# An antibody Fv against a Paenibacillus DUF2577 protein

The surface covered by this antibody Fv, on a DUF2577 domain-containing protein from Paenibacillus, consisted of several strands, their adjoining loops and a short helical turn. It mixed arginines and glutamines with small nonpolar side chains and accessible backbone. Every structure and binding outcome described here came from computational prediction, not measurement.

Target sequence: MLDVIKKAGIGAVEAGQPVQVQFGQVVSLQPLAVRLDQRLTLPSGALVVPESLAARVLAVGDSLILLRMQGGQSYVVLDRMVTP

Starting design: VH: EVQLVESGPALVKPTQTLTLTCSFSGFSLSSSFTLISWIRQPPGKALEWLALILIGRSEDYITYSSSLKTRLTISKDTSKSQVVLTMTNMDPVDTATYYCARNPTEGDGLQEALDLWGRGTLVTVSS VL: QPVLTQPPSASGTPGQRVTISCSGSSSIIGDNYISWYQQVPGTAPKLLIYGDDERPSGVPDRFSGSKSATSASLAISGLQSEDEADYYCAAMDLSNGWYWVFGGGTKLTVL

Predicted structure:
Amino acid sequence: MLDVIKKAGIGAVEAGQPVQVQFGQVVSLQPLAVRLDQRLTLPSGALVVPESLAARVLAVGDSLILLRMQGGQSYVVLDRMVTP
Amino acid sequence: EVQLVESGPALVKPTQTLTLTCSFSGFSLSSSFTLISWIRQPPGKALEWLALILIGRSEDYITYSSSLKTRLTISKDTSKSQVVLTMTNMDPVDTATYYCARNPTEGDGLQEALDLWGRGTLVTVSS
Amino acid sequence: QPVLTQPPSASGTPGQRVTISCSGSSSIIGDNYISWYQQVPGTAPKLLIYGDDERPSGVPDRFSGSKSATSASLAISGLQSEDEADYYCAAMDLSNGWYWVFGGGTKLTVL
Repeated sequence: MLDVIKKAGIGAVEAGQPVQVQFGQVVSLQPLAVRLDQRLTLPSGALVVPESLAARVLAVGDSLILLRMQGGQSYVVLDRMVTP
Repeated sequence: EVQLVESGPALVKPTQTLTLTCSFSGFSLSSSFTLISWIRQPPGKALEWLALILIGRSEDYITYSSSLKTRLTISKDTSKSQVVLTMTNMDPVDTATYYCARNPTEGDGLQEALDLWGRGTLVTVSS
Repeated sequence: QPVLTQPPSASGTPGQRVTISCSGSSSIIGDNYISWYQQVPGTAPKLLIYGDDERPSGVPDRFSGSKSATSASLAISGLQSEDEADYYCAAMDLSNGWYWVFGGGTKLTVL
């Protein structure tokens, strides 16, 4: 009984698409587009680009760190990721 | 249900301009992107991509096949839920079935595939 | 202009496994997701595979996709007579101006 209630509660939260760190790659510059996986590519209208990143030169193939906004309606680009 | 239907003339004379309409329904323009491509297929031959339009929330993005770009114009009519393709200077070699097709959308993203196709409309250019 | 090359024809008998290849440069195949389309004569194309190897809902698991840097492959196991159709590979290239490239198509005959 308790385990079923816990699983149902987790399922309800996940369906709301909570804020989550995401990783993606730049696949287009004009317009900007970021590919997350096989099923999801974000066009520029889905991206919130901070002013500090907008001033930098991105390249196709760059890896980005993103935050998915609650509900999955837009994604904030945090920064470009470097391979350590 | 999301649907795409192509419409236009079945017969066109050489040198005339072809106008094709892709009518679509079953989704809201205010909450998602729409990415529509036009593809043609001459009888018994391969599929050939012609143009696409990404309909965004504020701005649209349009591209054309490099070999045909001087003859093609794609536009939208949001009040009618339509995408329109025009192709100038038609020639008998342009006889083909013309399709419109859509990339799937999910939330504010898209998939890099064409999962929804119209049934196609045959356009014959008289010799 | 990028090109995706497919054999013009392929054949098999019921129950066999058949593969259809799709060749191209690493910039078109390696760098982009490949999708596959089935076209029964007289009908519109239908999506079979997207994202190199994913099946949409309703596509049987006997259809599968795979990819290397310069080649993609569609495999059909347990071949059935209704699989007789034309098959196209395609890629959407976003980095060079957002366009589709289709392969030339492969006519599959079930003997």

Binder residues are marked HC (heavy chain) or LC (light chain), and unmarked residues belong to the target. Numbering is sequential along each chain and follows no antibody scheme.

Initially, the light chain covered Val27, Ser28 and much of the stretch from Pro31 to Arg39, while the heavy chain reached across Thr41 toward Pro43, Gly45 and Ala46. Each variant was compared with the reference, the best design up to that point.

## HC Phe33 to Leu and LC Tyr33 to Phe

With HC Phe33 to Leu and LC Tyr33 to Phe, predicted association seemed to hold. In CDR-H1, leucine kept the phenylalanine's contact with Pro43 but missed Gly45 and Ala46. In CDR-L1, phenylalanine stayed against Arg35 and reached Arg39, giving up Asp37, Gln38 and the hydrogen bond to the Gln38 backbone. A new salt bridge from LC Asp53 to Arg39 may have offset these losses. Neither substitution was kept.

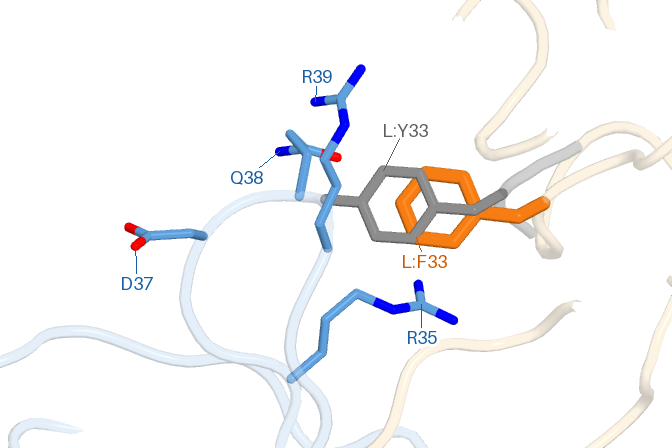
LC Tyr33 to Phe beside Arg35, Asp37, Gln38 and Arg39, with the old side chain gray, the new one orange and target residues blue. Each close-up shows one of several predicted models, with close polar atoms joined by dashes; only those that persist from model to model count as bonds in the text.

## HC Asp108 to Ile

When HC Asp108 to Ile was introduced, predicted binding weakened greatly. The CDR-H3 aspartate had rested against Ala46 and Gln73, whereas the variant could not be placed reliably on the target. A branched hydrocarbon probably suited this partly polar site poorly.

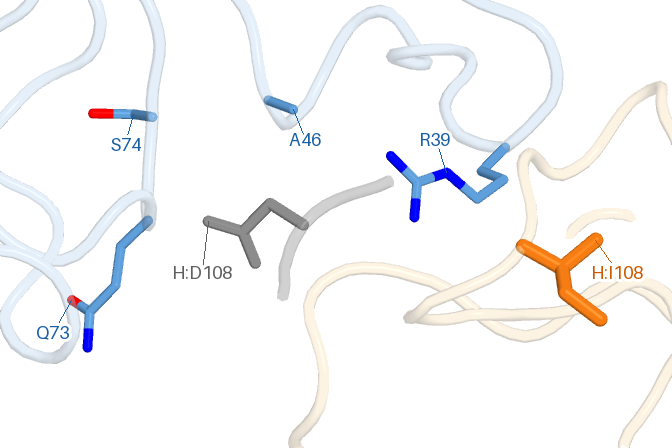
HC Asp108 to Ile, overlaid on the reference pose, near Arg39, Ala46, Gln73 and Ser74.

## HC Leu110 to Lys

HC Leu110 to Lys was likely a major setback for binding. This CDR-H3 leucine had formed a main-chain hydrogen bond with Thr41, and no dependable arrangement emerged with lysine. Since lysine offers the same backbone groups, its long, charged side chain was the presumed difficulty.

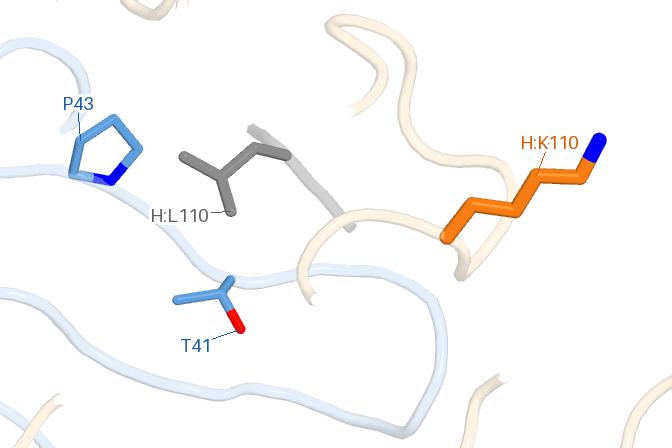
HC Leu110 to Lys, superimposed on the reference pose, with Thr41 and Pro43.

## HC Phe33 to Tyr

With HC Phe33 to Tyr, modelled association appeared unchanged. The ring still lay against Pro43 and Gly45 and now hydrogen-bonded to the Gly45 backbone. It lost Ala46, however, and HC Tyr61 no longer nestled against Gln30. Gains and losses may have cancelled, and phenylalanine stayed.

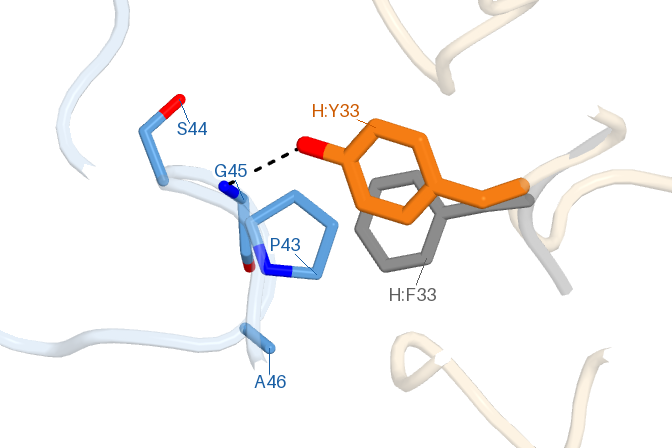
HC Phe33 to Tyr alongside Pro43, Ser44, Gly45 and Ala46.

## HC Leu110 to Glu

When HC Leu110 to Glu was made, computed binding fell sharply. The backbone pairing with Thr41 gave way to an uncertain binding geometry. Both charges had now fared badly here, suggesting that the position favored a nonpolar side chain.

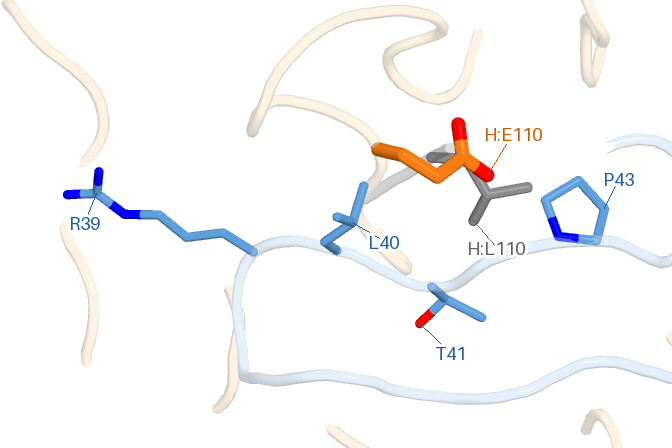
HC Leu110 to Glu among Arg39, Leu40, Thr41 and Pro43.

## HC Arg57 to Pro

HC Arg57 to Pro was likely a wash for binding. The CDR-H2 arginine had only grazed Gly45 and Gln73, and proline made no persistent contact. Little was apparently at stake at this edge, and the reference stood.

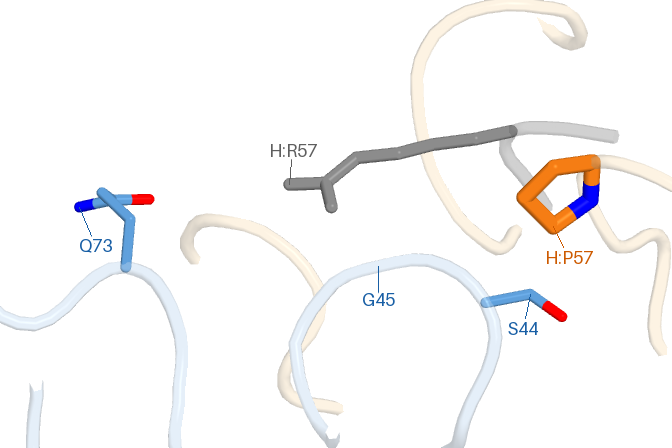
HC Arg57 to Pro near Ser44, Gly45 and Gln73.

## LC Tyr50 to Arg

With LC Tyr50 to Arg, predicted association deteriorated severely. This framework tyrosine had lain against Arg39, and the variant had no well-defined placement. Aromatic rings are good partners for arginine's flat, cationic end, so the substitution plausibly exchanged attraction for repulsion.

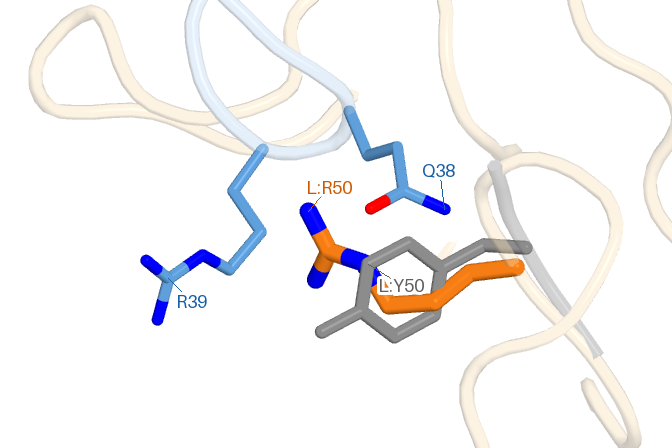
LC Tyr50 to Arg, mapped onto the reference pose, beside Gln38 and Arg39.

## HC Phe33 to Val

When HC Phe33 to Val was introduced, predicted binding improved. Valine merely brushed Pro43, where the ring had covered Pro43, Gly45 and Ala46. Meanwhile HC Leu110 came to rest on Pro43, and HC Asp108 lost its contact with Gln73. Valine may have let CDR-H3 settle differently, although leucine, in the earlier paired variant, had brought no comparable gain. This variant became the reference.

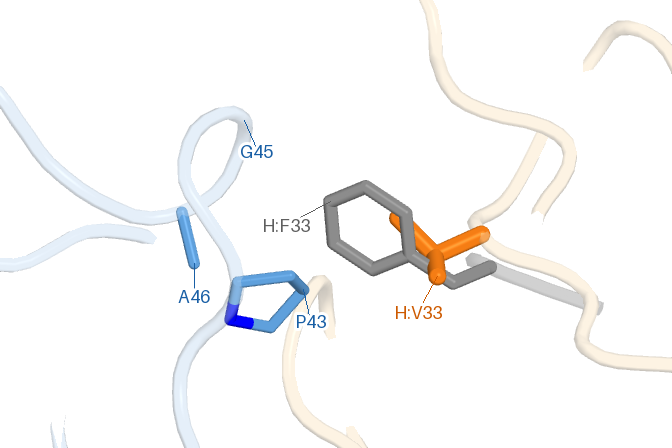
HC Phe33 to Val with Pro43, Gly45 and Ala46.

## LC Tyr33 to Asp

LC Tyr33 to Asp was likely a setback for binding. Tyrosine had spanned Arg35, Asp37 and Gln38, hydrogen-bonding to the backbone of the latter two, while aspartate only skimmed Arg35 and Arg39. HC Gln111 and LC Tyr50 also lost their packing on Arg39, despite new hydrogen bonds elsewhere. Given the earlier tolerance of phenylalanine, a broad ring seemed more useful here than a negative charge.

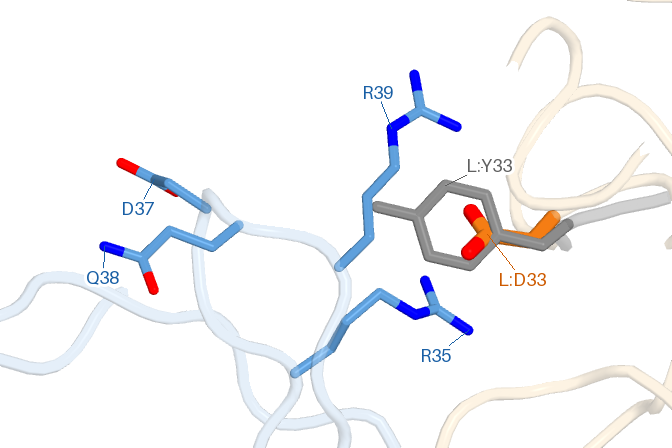
LC Tyr33 to Asp facing Arg35, Asp37, Gln38 and Arg39.

## HC Asp108 to Asn

With HC Asp108 to Asn, modelled association seemed to improve. Asparagine preserved the contact with Ala46 and added a hydrogen bond to the Gln73 backbone. Its amide matches aspartate in size but can donate hydrogen bonds, which isoleucine's side chain cannot, so the site probably favored a compact, neutral, polar group. The substitution joined HC Val33 in the reference.

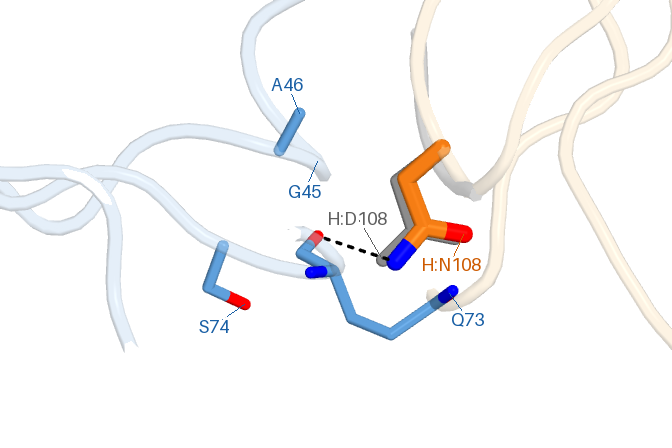
HC Asp108 to Asn beside Gly45, Ala46, Gln73 and Ser74.

## LC Asp31 to Ser

When LC Asp31 to Ser was made, computed binding was essentially unchanged. Both residues hydrogen-bonded to Arg35 through the CDR-L1 backbone, which probably explained why the side chain mattered little. Aspartate was retained.

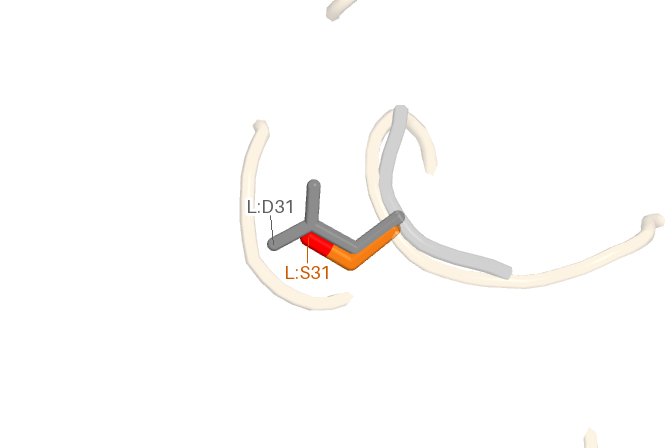
LC Asp31 to Ser, with no target residue near enough to be drawn.

## LC Glu54 to Tyr

LC Glu54 to Tyr was likely neutral for binding. In the reference, this CDR-L2 glutamate touched Gln38 and formed a salt bridge with Arg39. Tyrosine lay against both, apparently trading the ion pair for ring packing of similar worth. It was not adopted.

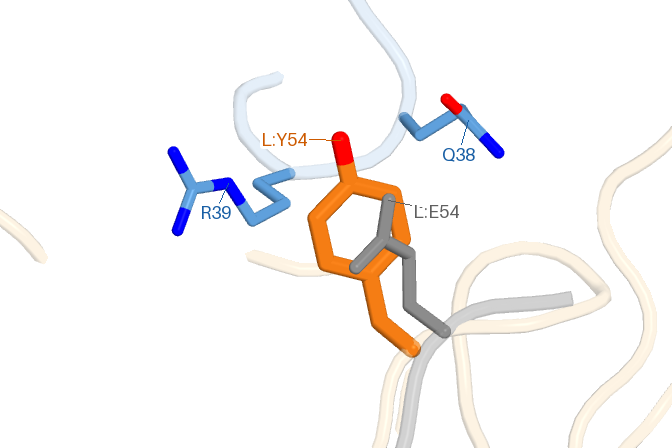
LC Glu54 to Tyr next to Gln38 and Arg39.

## HC Glu112 to Gly and LC Gly51 to Gln

With HC Glu112 to Gly and LC Gly51 to Gln, predicted association deteriorated drastically, leaving no credible model of the complex. The CDR-H3 glutamate had formed a salt bridge with Arg35 and a hydrogen bond with Thr41, neither available to a residue without a side chain. The CDR-L2 glycine had bonded to Gln38 through its backbone, an approach that glutamine might obstruct. Either substitution could have been responsible.

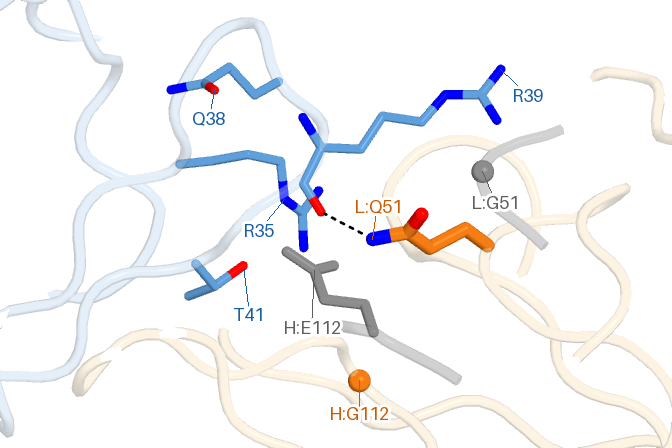
HC Glu112 to Gly and LC Gly51 to Gln around Arg35, Gln38, Arg39 and Thr41.

## HC Gly109 to Trp and LC Ser95 to Tyr

When HC Gly109 to Trp and LC Ser95 to Tyr were introduced, predicted binding became far weaker and the docking uncertain. The CDR-H3 glycine had lightly touched the stretch from Leu40 to Pro43. The CDR-L3 serine had paired backbones with Val27 and leaned on Val60. Large rings may have crowded either close approach, but their effects could not be separated.

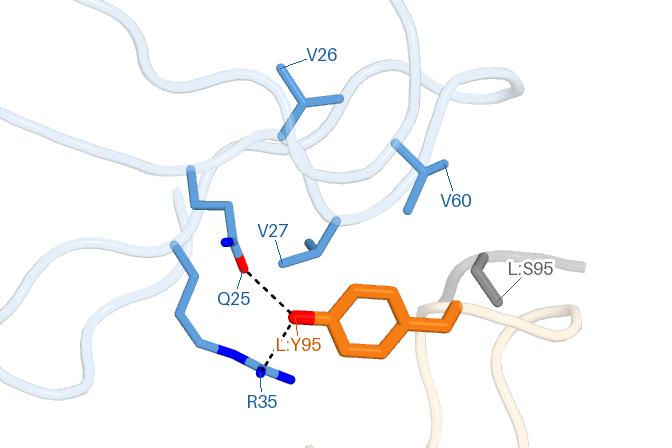
LC Ser95 to Tyr with Gln25, Val26, Val27, Arg35 and Val60.

## HC Leu54 to Arg

HC Leu54 to Arg was likely a severe setback for binding. The CDR-H2 leucine had made only glancing contact with Pro43, yet the variant found no convincing position on the target. That contact hardly explained the loss, though arginine might have disturbed packing within the antibody.

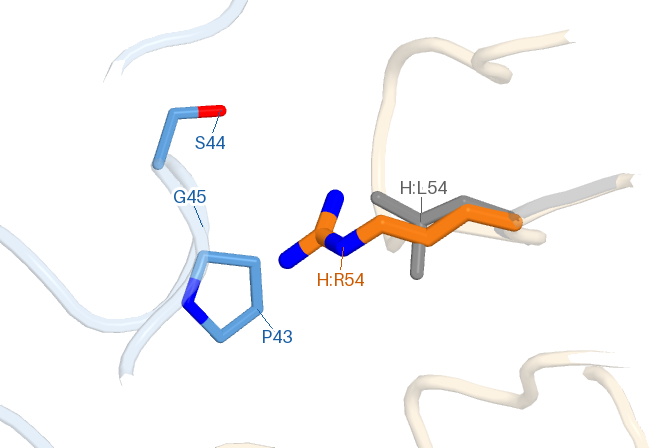
HC Leu54 to Arg, set into the reference pose, near Pro43, Ser44 and Gly45.

## HC Gly56 to Gln and LC Asp93 to Arg

With HC Gly56 to Gln and LC Asp93 to Arg, modelled association seemed to strengthen. In CDR-H2, where glycine had made no lasting contact, glutamine hydrogen-bonded to Ser44 and the Gly45 backbone, and nearby HC Ser58 gained the same partners. LC position 93, in CDR-L3, had no consistent contact before or after. The new polar network offered a plausible explanation, but neither substitution was tested alone. Both entered the reference.

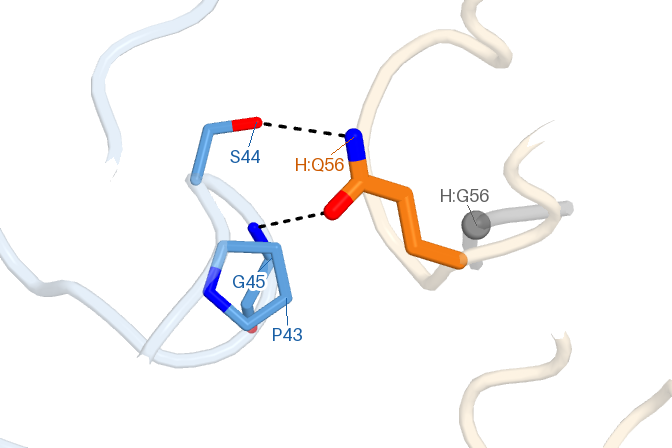
HC Gly56 to Gln beside Pro43, Ser44 and Gly45.

## HC Tyr61 to Asn

When HC Tyr61 to Asn was made, computed binding weakened. Both residues contacted Pro31 from CDR-H2, but an amide offers proline less surface than an aromatic ring. Although some heavy-chain contacts were gained, HC Gln111 lost its packing on Arg39, and LC Tyr33 lost Asp37 and its bond to the Gln38 backbone. The ring may therefore have helped seat the whole Fv.

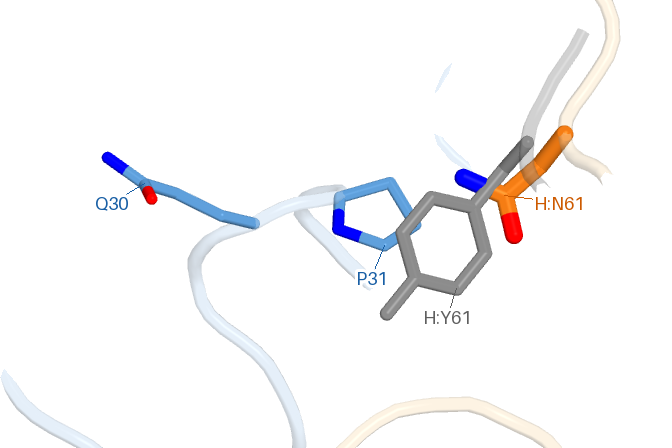
HC Tyr61 to Asn with Gln30 and Pro31.

## LC Asn32 to Ile

LC Asn32 to Ile likely made little difference to binding. The CDR-L1 asparagine had just reached Arg35, and isoleucine made no regular contact. The hydrogen bond from LC Tyr50 to Arg39 also disappeared, without evident cost. The reference was retained.

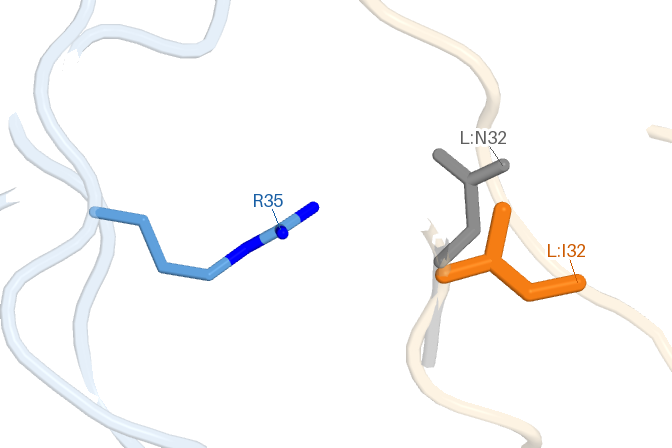
LC Asn32 to Ile near Arg35.

## The resulting design

The best design carried HC Phe33 to Val, HC Gly56 to Gln, HC Asp108 to Asn and LC Asp93 to Arg. It was predicted to bind far better than the starting Fv, with a confidently modelled interface.

Final sequence: VH: EVQLVESGPALVKPTQTLTLTCSFSGFSLSSSVTLISWIRQPPGKALEWLALILIQRSEDYITYSSSLKTRLTISKDTSKSQVVLTMTNMDPVDTATYYCARNPTEGNGLQEALDLWGRGTLVTVSS VL: QPVLTQPPSASGTPGQRVTISCSGSSSIIGDNYISWYQQVPGTAPKLLIYGDDERPSGVPDRFSGSKSATSASLAISGLQSEDEADYYCAAMRLSNGWYWVFGGGTKLTVL

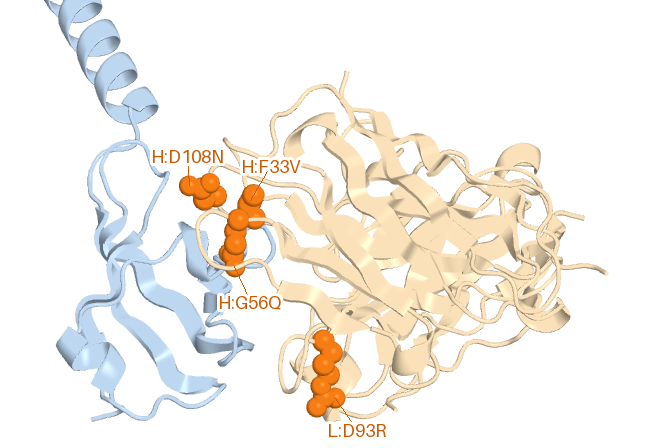
The whole final complex, with the target pale blue, the binder pale orange and side chains that differ from the start shown as orange spheres.

## What this target wanted from a binder

Around Arg35, Gln38 and Arg39, the predictions favored aromatic rings at LC 33 and LC 50, while LC 54 accepted glutamate or tyrosine. Near Pro31 they favored tyrosine at HC 61, with the unvaried LC Trp98 also covering that patch. The best model kept HC Glu112 against Arg35 and Thr41, and small residues at HC 109, LC 51 and LC 95, although these were varied only in pairs.

Near Thr41 and Pro43, the predictions preferred nonpolar side chains: leucine at HC 110 and HC 54, and valine at HC 33. Along Ser44, Gly45, Ala46 and Gln73, they favored neutral hydrogen-bonding groups, namely asparagine at HC 108 and, less certainly, glutamine at HC 56 with its accompanying LC Arg93.

The predictions argued against either charge at HC 110, arginine at HC 54 or LC 50, isoleucine at HC 108, and small polar replacements for the rings at LC 33 and HC 61. HC 57, LC 31 and LC 32 tolerated the substitutions tried, with no expected gain.